Reshaping a nanobody against a Thoeris anti-defense 2-like protein

The surface this nanobody covers is one face of a helix, the loops on either side of it, and a neighboring patch of strand that runs to the C-terminus. It is largely nonpolar, with a glutamate near the end of the helix. It belongs to the target, a Thoeris anti-defense 2-like domain-containing protein from Oceanidesulfovibrio marinus. All structures and binding outcomes here are computed, and none has been measured.

Target sequence: METEPTLVNFEYALGALKEGCRMRRRGWNGLGQYVQMQQPTERSKMTAPYCYLHNTQGGLVPWVPSQGDLFADDWELA

Starting nanobody: DVQLQASGGGSVQAGGSLRLSCVASQNLSNMLFLGWYRQVPGSQRERVALITSGQELYAGSVEGRFTISRDNAKNSIYLQMNNLKPEDSAVYYCRALRRGDYWGQGTQVTVSS

Here is the predicted structure of the unmutated complex.
């Protein structure tokens, strides 16, 4: 009871992502997976921030959220 | 509800140091993140530092000069500010996020040349 889960909906997860936190869903099967926001630098081709997924192979790929991700309530810090 | 009480602000000469404190009304161990933000009148609040269960994140303008920390036994978070510059002058707010978004009342930091 006093150790309530830190699971949040996507509204709060997106807020944490915008702050630079790593986030994941508890329901994701892959260990070590997380999403994080990338801020562009002066050397970047992109001019706007975007989120990337750290996959189970250790790669960083663009993150494309599913509808399930957007409406999930099991987001947590990675 | 979590209530946050910020303190430790004041006036200091450039190059000086201050330590901000923020005391919570309840245990902080289950928060999504804890952080410090600052605001100059007429501007949006900006992120200064965040602390999670395993990370500390800093704004580029303060990295290497500021250190966020927490003491769960005292329900407190801290911001150690070293090598202060006039552009660090602002009202500093602590924040805690879990399933609610909680803010302290702010503490003024003024850095003179």

At the start, the binder surrounds target Glu19: Arg47 and Arg95 form salt bridges to it, Tyr37 donates a hydrogen bond, and Phe33 and Leu50 lie alongside. Binder Leu32, in CDR1, rests on target Val8, Ala16, Met23 and Leu77, while Leu97, in CDR3, meets target Tyr12. Below, residues belong to the binder unless marked as the target's, and each variant is compared with the incumbent, the best design so far.

The first variant, Leu34Met with Gln55Glu, leaves computed binding about level. Position 34 makes no lasting contact either way, and position 55 only grazes target Arg22, with no salt bridge from the new acid. The starting design stays.

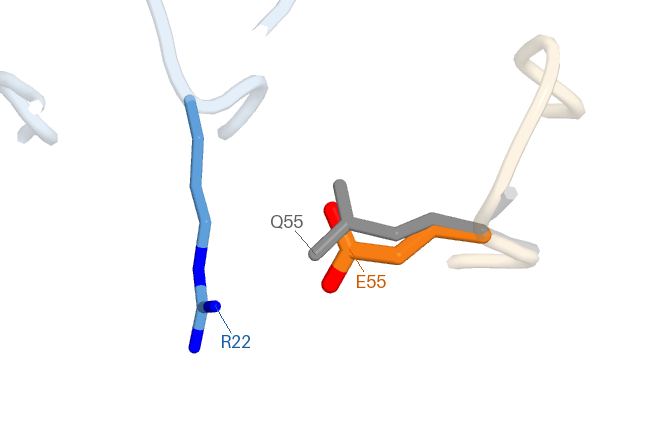
Gln55Glu near target Arg22, with the old side chain in gray, the new one in orange and the target in blue. Throughout, dashed lines are the polar contacts of just the one model drawn; the text follows the consensus of the predictions, so the two can differ.

Thr52Asp with Gly54Tyr, both in CDR2, makes predicted binding stronger. Asp52 keeps threonine's contact with target Leu77. Where glycine offered no side chain, Tyr54 lies against target Leu77 and Ala78, and Gln55 gains a hydrogen bond to the backbone of target Gly20. Covering nonpolar surface with a ring plausibly helps, though neither mutation is tested alone. This variant becomes the incumbent.

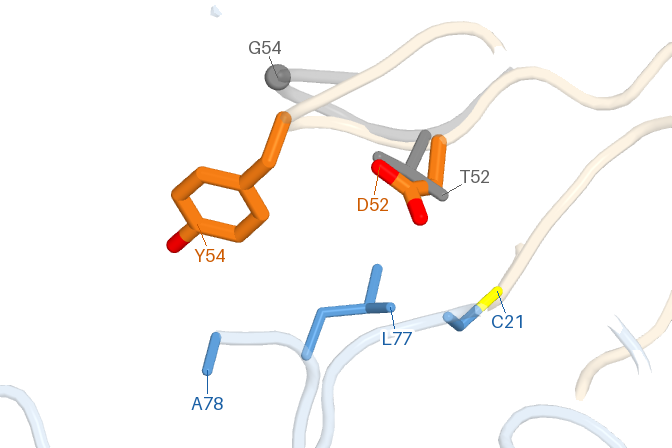
Thr52Asp and Gly54Tyr beside target Cys21, Leu77 and Ala78.

With Ser53Ala, Arg95Pro and Arg98Lys, computed binding goes down sharply. The variant cannot be placed reliably, so only the old contacts offer clues. Ser53 brushed target Leu77, Arg98 leaned on target Thr6, and Arg95 paired with target Glu19. Proline removes that charge pair and constrains the backbone, making it a likely contributor.

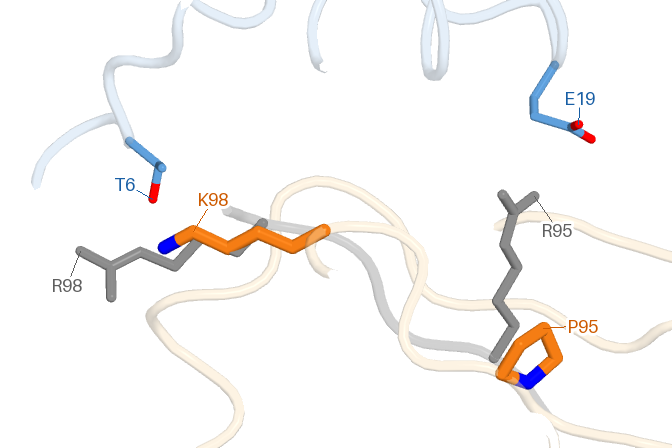
Arg98Lys and Arg95Pro overlaid on the incumbent's pose, with target Thr6 and Glu19.

Ser29Phe, Asp52Phe and Gln55Leu together rank far worse, and the binding geometry is uncertain. Ser29 hardly reached the target, but Asp52 already sat against target Leu77, where a phenyl ring may not fit. Leucine also cannot reproduce the side-chain hydrogen bond from Gln55 to target Gly20.

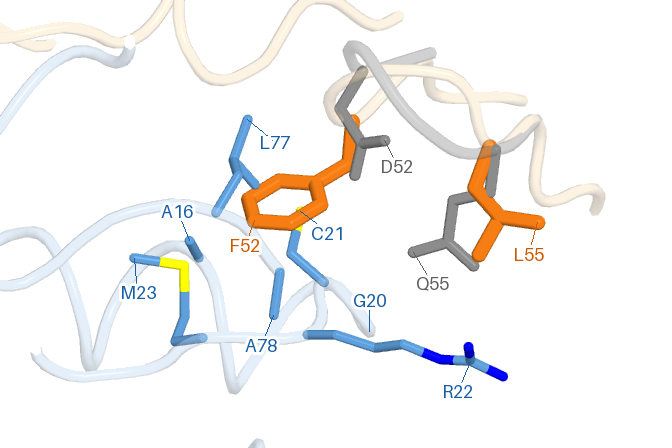
Asp52Phe and Gln55Leu superposed on the incumbent's pose, near target Gly20, Cys21 and Leu77.

Gln55Phe with Arg99Ser is predicted to destabilize the complex severely. Gln55 bonded to the backbone of target Gly20, and Arg99 to the backbone of target Leu7 and, through its own backbone, to target Tyr12. Serine is probably too short to reach target Leu7, but no dependable structure is available to check.

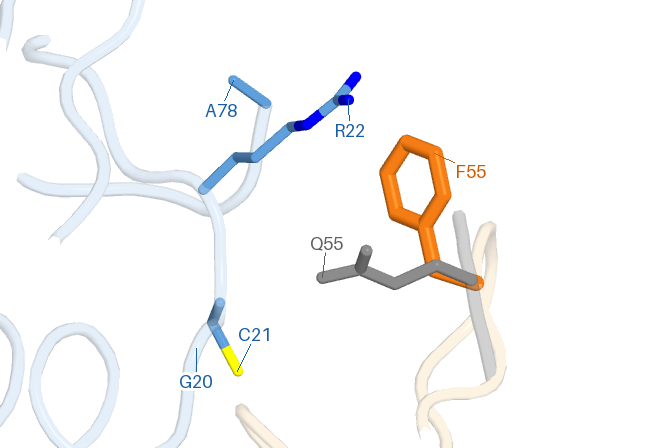
Gln55Phe placed on the incumbent's pose, with target Gly20, Cys21, Arg22 and Ala78.

Computed binding goes up with Gln55Glu, Glu56Ile and Arg98Gly. The contacts do not explain why. Glu55 loses the hydrogen bond to target Gly20, position 56 stays off the target, and Gly98 trades arginine's contact with target Thr6 for faint ones with target Val8 and Tyr12. Leu57 also leaves target Gly20, and Arg99 loses its bond to target Tyr12. All three mutations are carried forward.

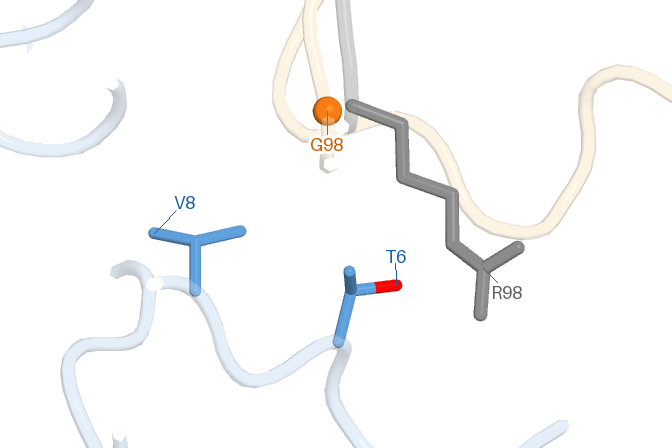
Arg98Gly near target Thr6 and Val8.

Leu97Gln, on its own, is predicted to be harmful. Glutamine still lies against target Tyr12 and even adds a hydrogen bond to its backbone. A polar amide must shed water to enter an interface, and the new bond probably does not repay that cost where leucine already suits the aromatic neighbor.

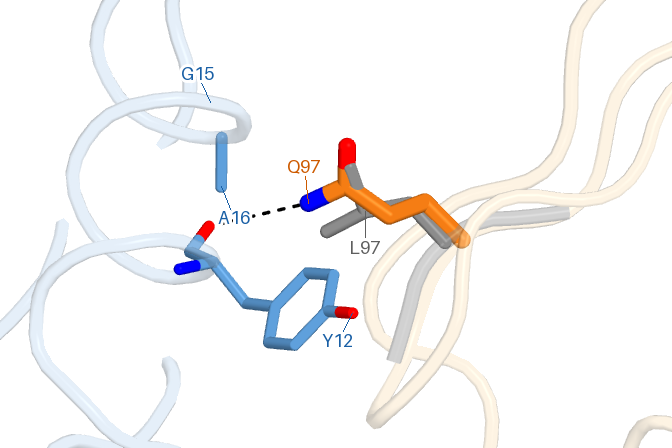
Leu97Gln with target Tyr12, Gly15 and Ala16.

Combining Asn30Arg, Phe33Tyr and Arg95Asn makes predicted binding much weaker, with no trustworthy placement. Asn30 used its backbone to bond to target Thr6, and Phe33 covered target Ala16, Glu19 and Cys21. An added hydroxyl may fit poorly there, and neutral Asn95 cannot keep the salt bridge to target Glu19.

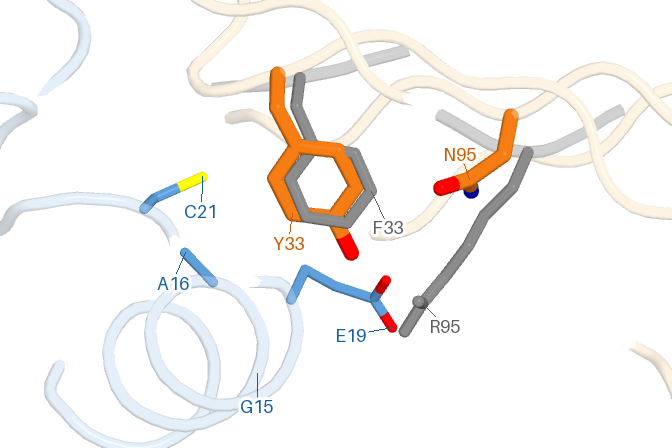
Phe33Tyr and Arg95Asn with target Gly15, Ala16, Glu19 and Cys21.

The pair Leu57Val and Arg95Tyr ranks far worse, and its contacts are unresolved. Leu57 only skimmed target Glu19, whereas Arg95 balanced its charge, so losing the arginine is the likelier cause.

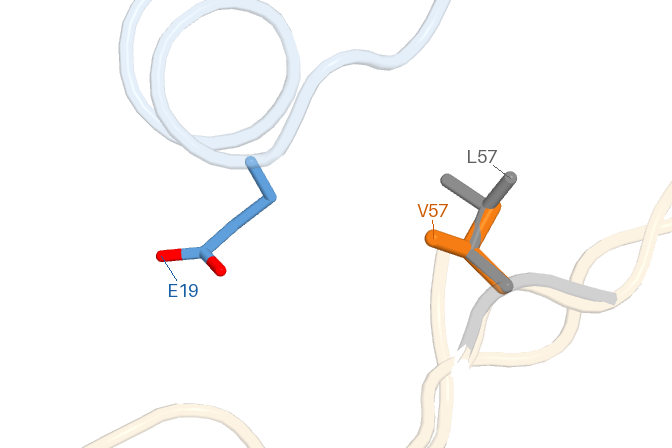
Leu57Val overlaid on the incumbent's pose, beside target Glu19.

Leu32Trp, Asp52Val and Leu97Ser send computed binding steeply down and leave the orientation in doubt. Tryptophan may overfill the space Leu32 held among target Thr6, Val8 and Met23. Serine offers target Tyr12 little nonpolar surface, and valine puts a branched side chain at the contact with target Leu77.

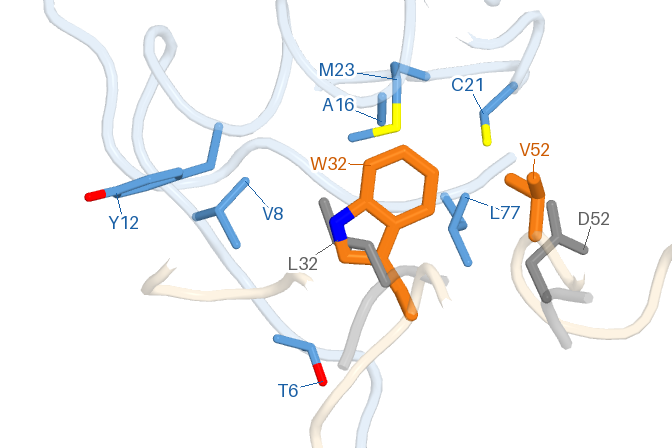
Leu32Trp and Asp52Val superposed on the incumbent's pose, near target Thr6, Val8, Met23 and Leu77.

Asp52Glu with Gly100Asp is predicted to be very harmful. Glu52 still meets target Leu77, and Asp100 turns a glancing contact with target Tyr12 into a hydrogen bond. However, Phe33 and Leu50 both lose target Cys21. The longer acid may displace the binder, or CDR3 may miss the flexibility of glycine.

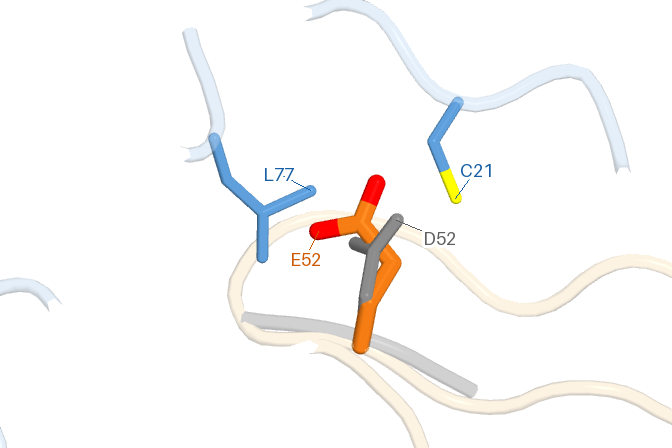
Asp52Glu beside target Cys21 and Leu77.

For Ser29Tyr, Leu32Gln and Asp52Arg, predicted binding is far weaker, and no reliable complex emerges. Ser29 was peripheral, so suspicion falls on the others: glutamine brings polarity to the site facing target Val8 and Met23, and arginine brings bulk and a reversed charge beside target Leu77.

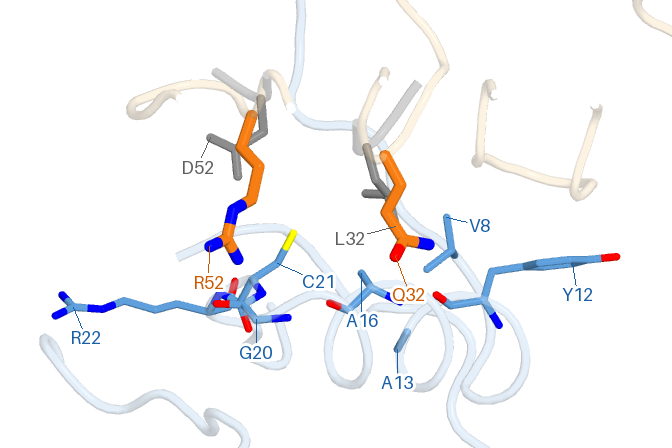
Leu32Gln and Asp52Arg placed on the incumbent's pose, near target Val8, Ala16 and Cys21.

A CDR2 variant with Leu50Tyr, Ser53Leu and Tyr54Ile ranks much worse. Leu53 gains contact with target Leu77, as does Leu97 with target Ala16. But Ile54 keeps only a trace of tyrosine's contacts, Tyr50 scarcely reaches target Glu19, Tyr37 no longer lies against it, and positions 33 and 50 lose target Cys21. The losses appear to outweigh the gains.

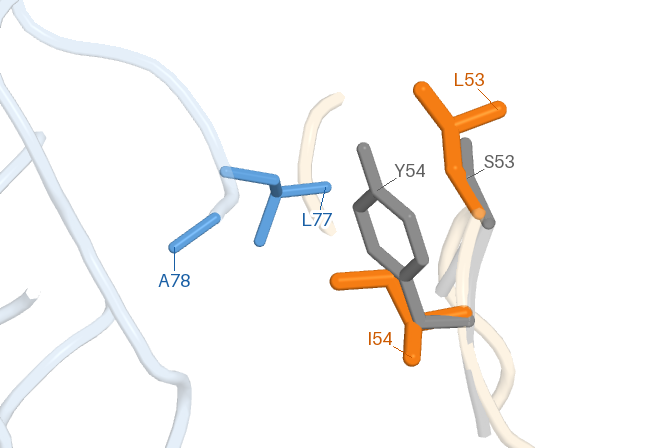
Tyr54Ile and Ser53Leu with target Leu77 and Ala78.

Leu57Lys, on its own, is predicted to stabilize the complex. Leucine only grazed target Glu19, while lysine settles against target Gly20, although Leu50 loses target Cys21. A positive charge near target Glu19 may also help, though no new salt bridge appears. This variant becomes the incumbent.

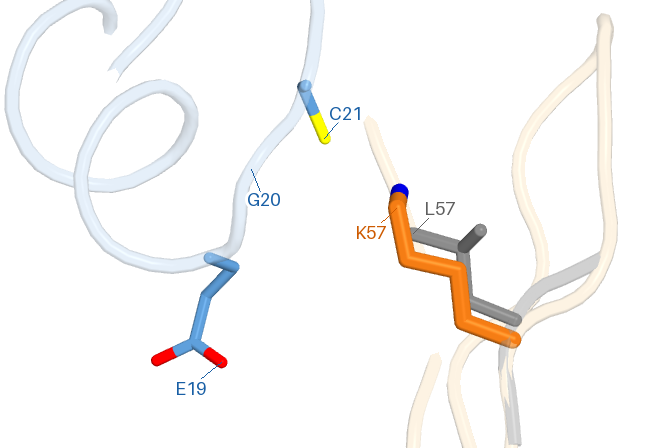
Leu57Lys beside target Glu19, Gly20 and Cys21.

With Leu32Phe alone, computed binding goes down a long way. The ring keeps leucine's partners and adds target Ala16, but contacts shift elsewhere. Tyr54 leaves target Leu77 for target Arg22 and a hydrogen bond to target Ala78. Lys57 swaps target Gly20 for a bond to the backbone of target Glu19, against which Arg47 no longer rests. The larger side chain seems to lever the binder out of its seat.

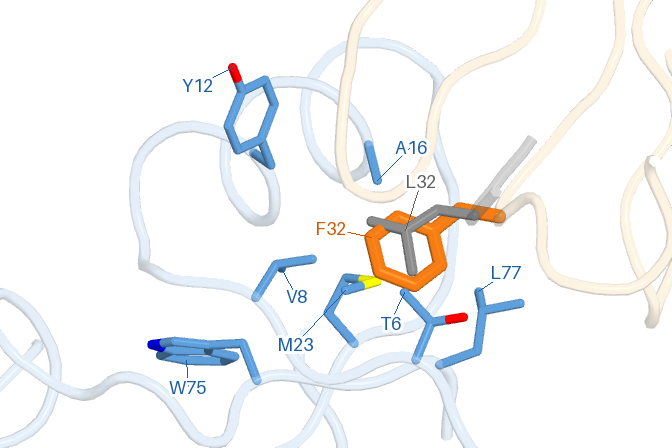
Leu32Phe among target Thr6, Val8, Ala16, Met23 and Leu77.

Leu50Glu with Asp52Trp is predicted to destabilize the complex greatly, leaving no credible geometry. Leu50 lay against target Glu19, which would probably repel another acid, and tryptophan may crowd the site Asp52 held beside target Leu77.

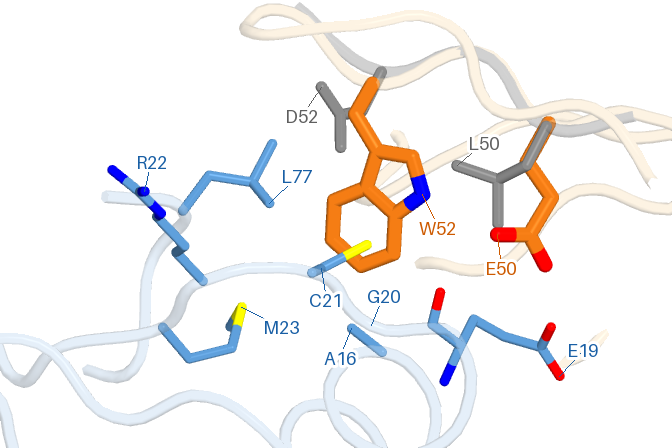
Asp52Trp and Leu50Glu overlaid on the incumbent's pose, near target Glu19, Cys21 and Leu77.

The best design overall carries Thr52Asp, Gly54Tyr, Gln55Glu, Glu56Ile, Leu57Lys and Arg98Gly. It ranks far better than the start, and its interface is modelled with confidence.

Final nanobody: DVQLQASGGGSVQAGGSLRLSCVASQNLSNMLFLGWYRQVPGSQRERVALIDSYEIKYAGSVEGRFTISRDNAKNSIYLQMNNLKPEDSAVYYCRALGRGDYWGQGTQVTVSS

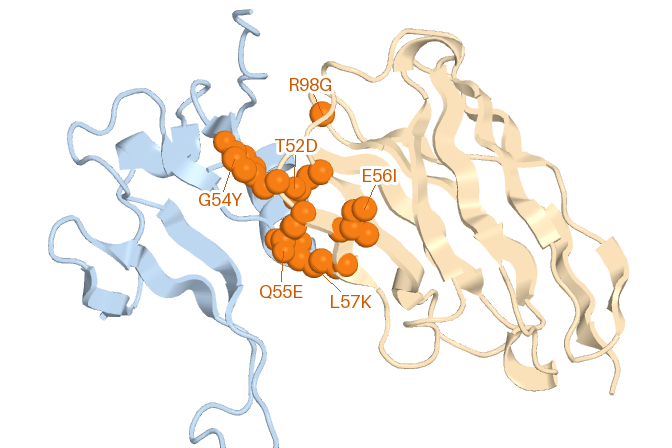
The final complex, with the target in pale blue, the binder in pale orange and the side chains that differ from the start as orange spheres.

The predictions favor a binder that encloses target Glu19, with positive charge from Arg47 and Arg95, a hydrogen bond from Tyr37, and nonpolar walls from Phe33 and Leu50. They prefer leucine to phenylalanine at 32, facing target Val8, Met23 and Leu77; leucine to glutamine at 97, on target Tyr12; and lysine to leucine at 57, by target Gly20. A compact Asp52 and an aromatic Tyr54, favored as a pair, cover the target's C-terminal end, while the Asn30 backbone and Arg99 hydrogen-bond to target Thr6 and Leu7, respectively.

They disfavor replacing Arg95, putting an acid at 50 or enlarging position 52, although each of these appears only alongside other mutations. On this surface, an added contact or hydrogen bond is not predicted to pay when it disturbs the existing nonpolar fit.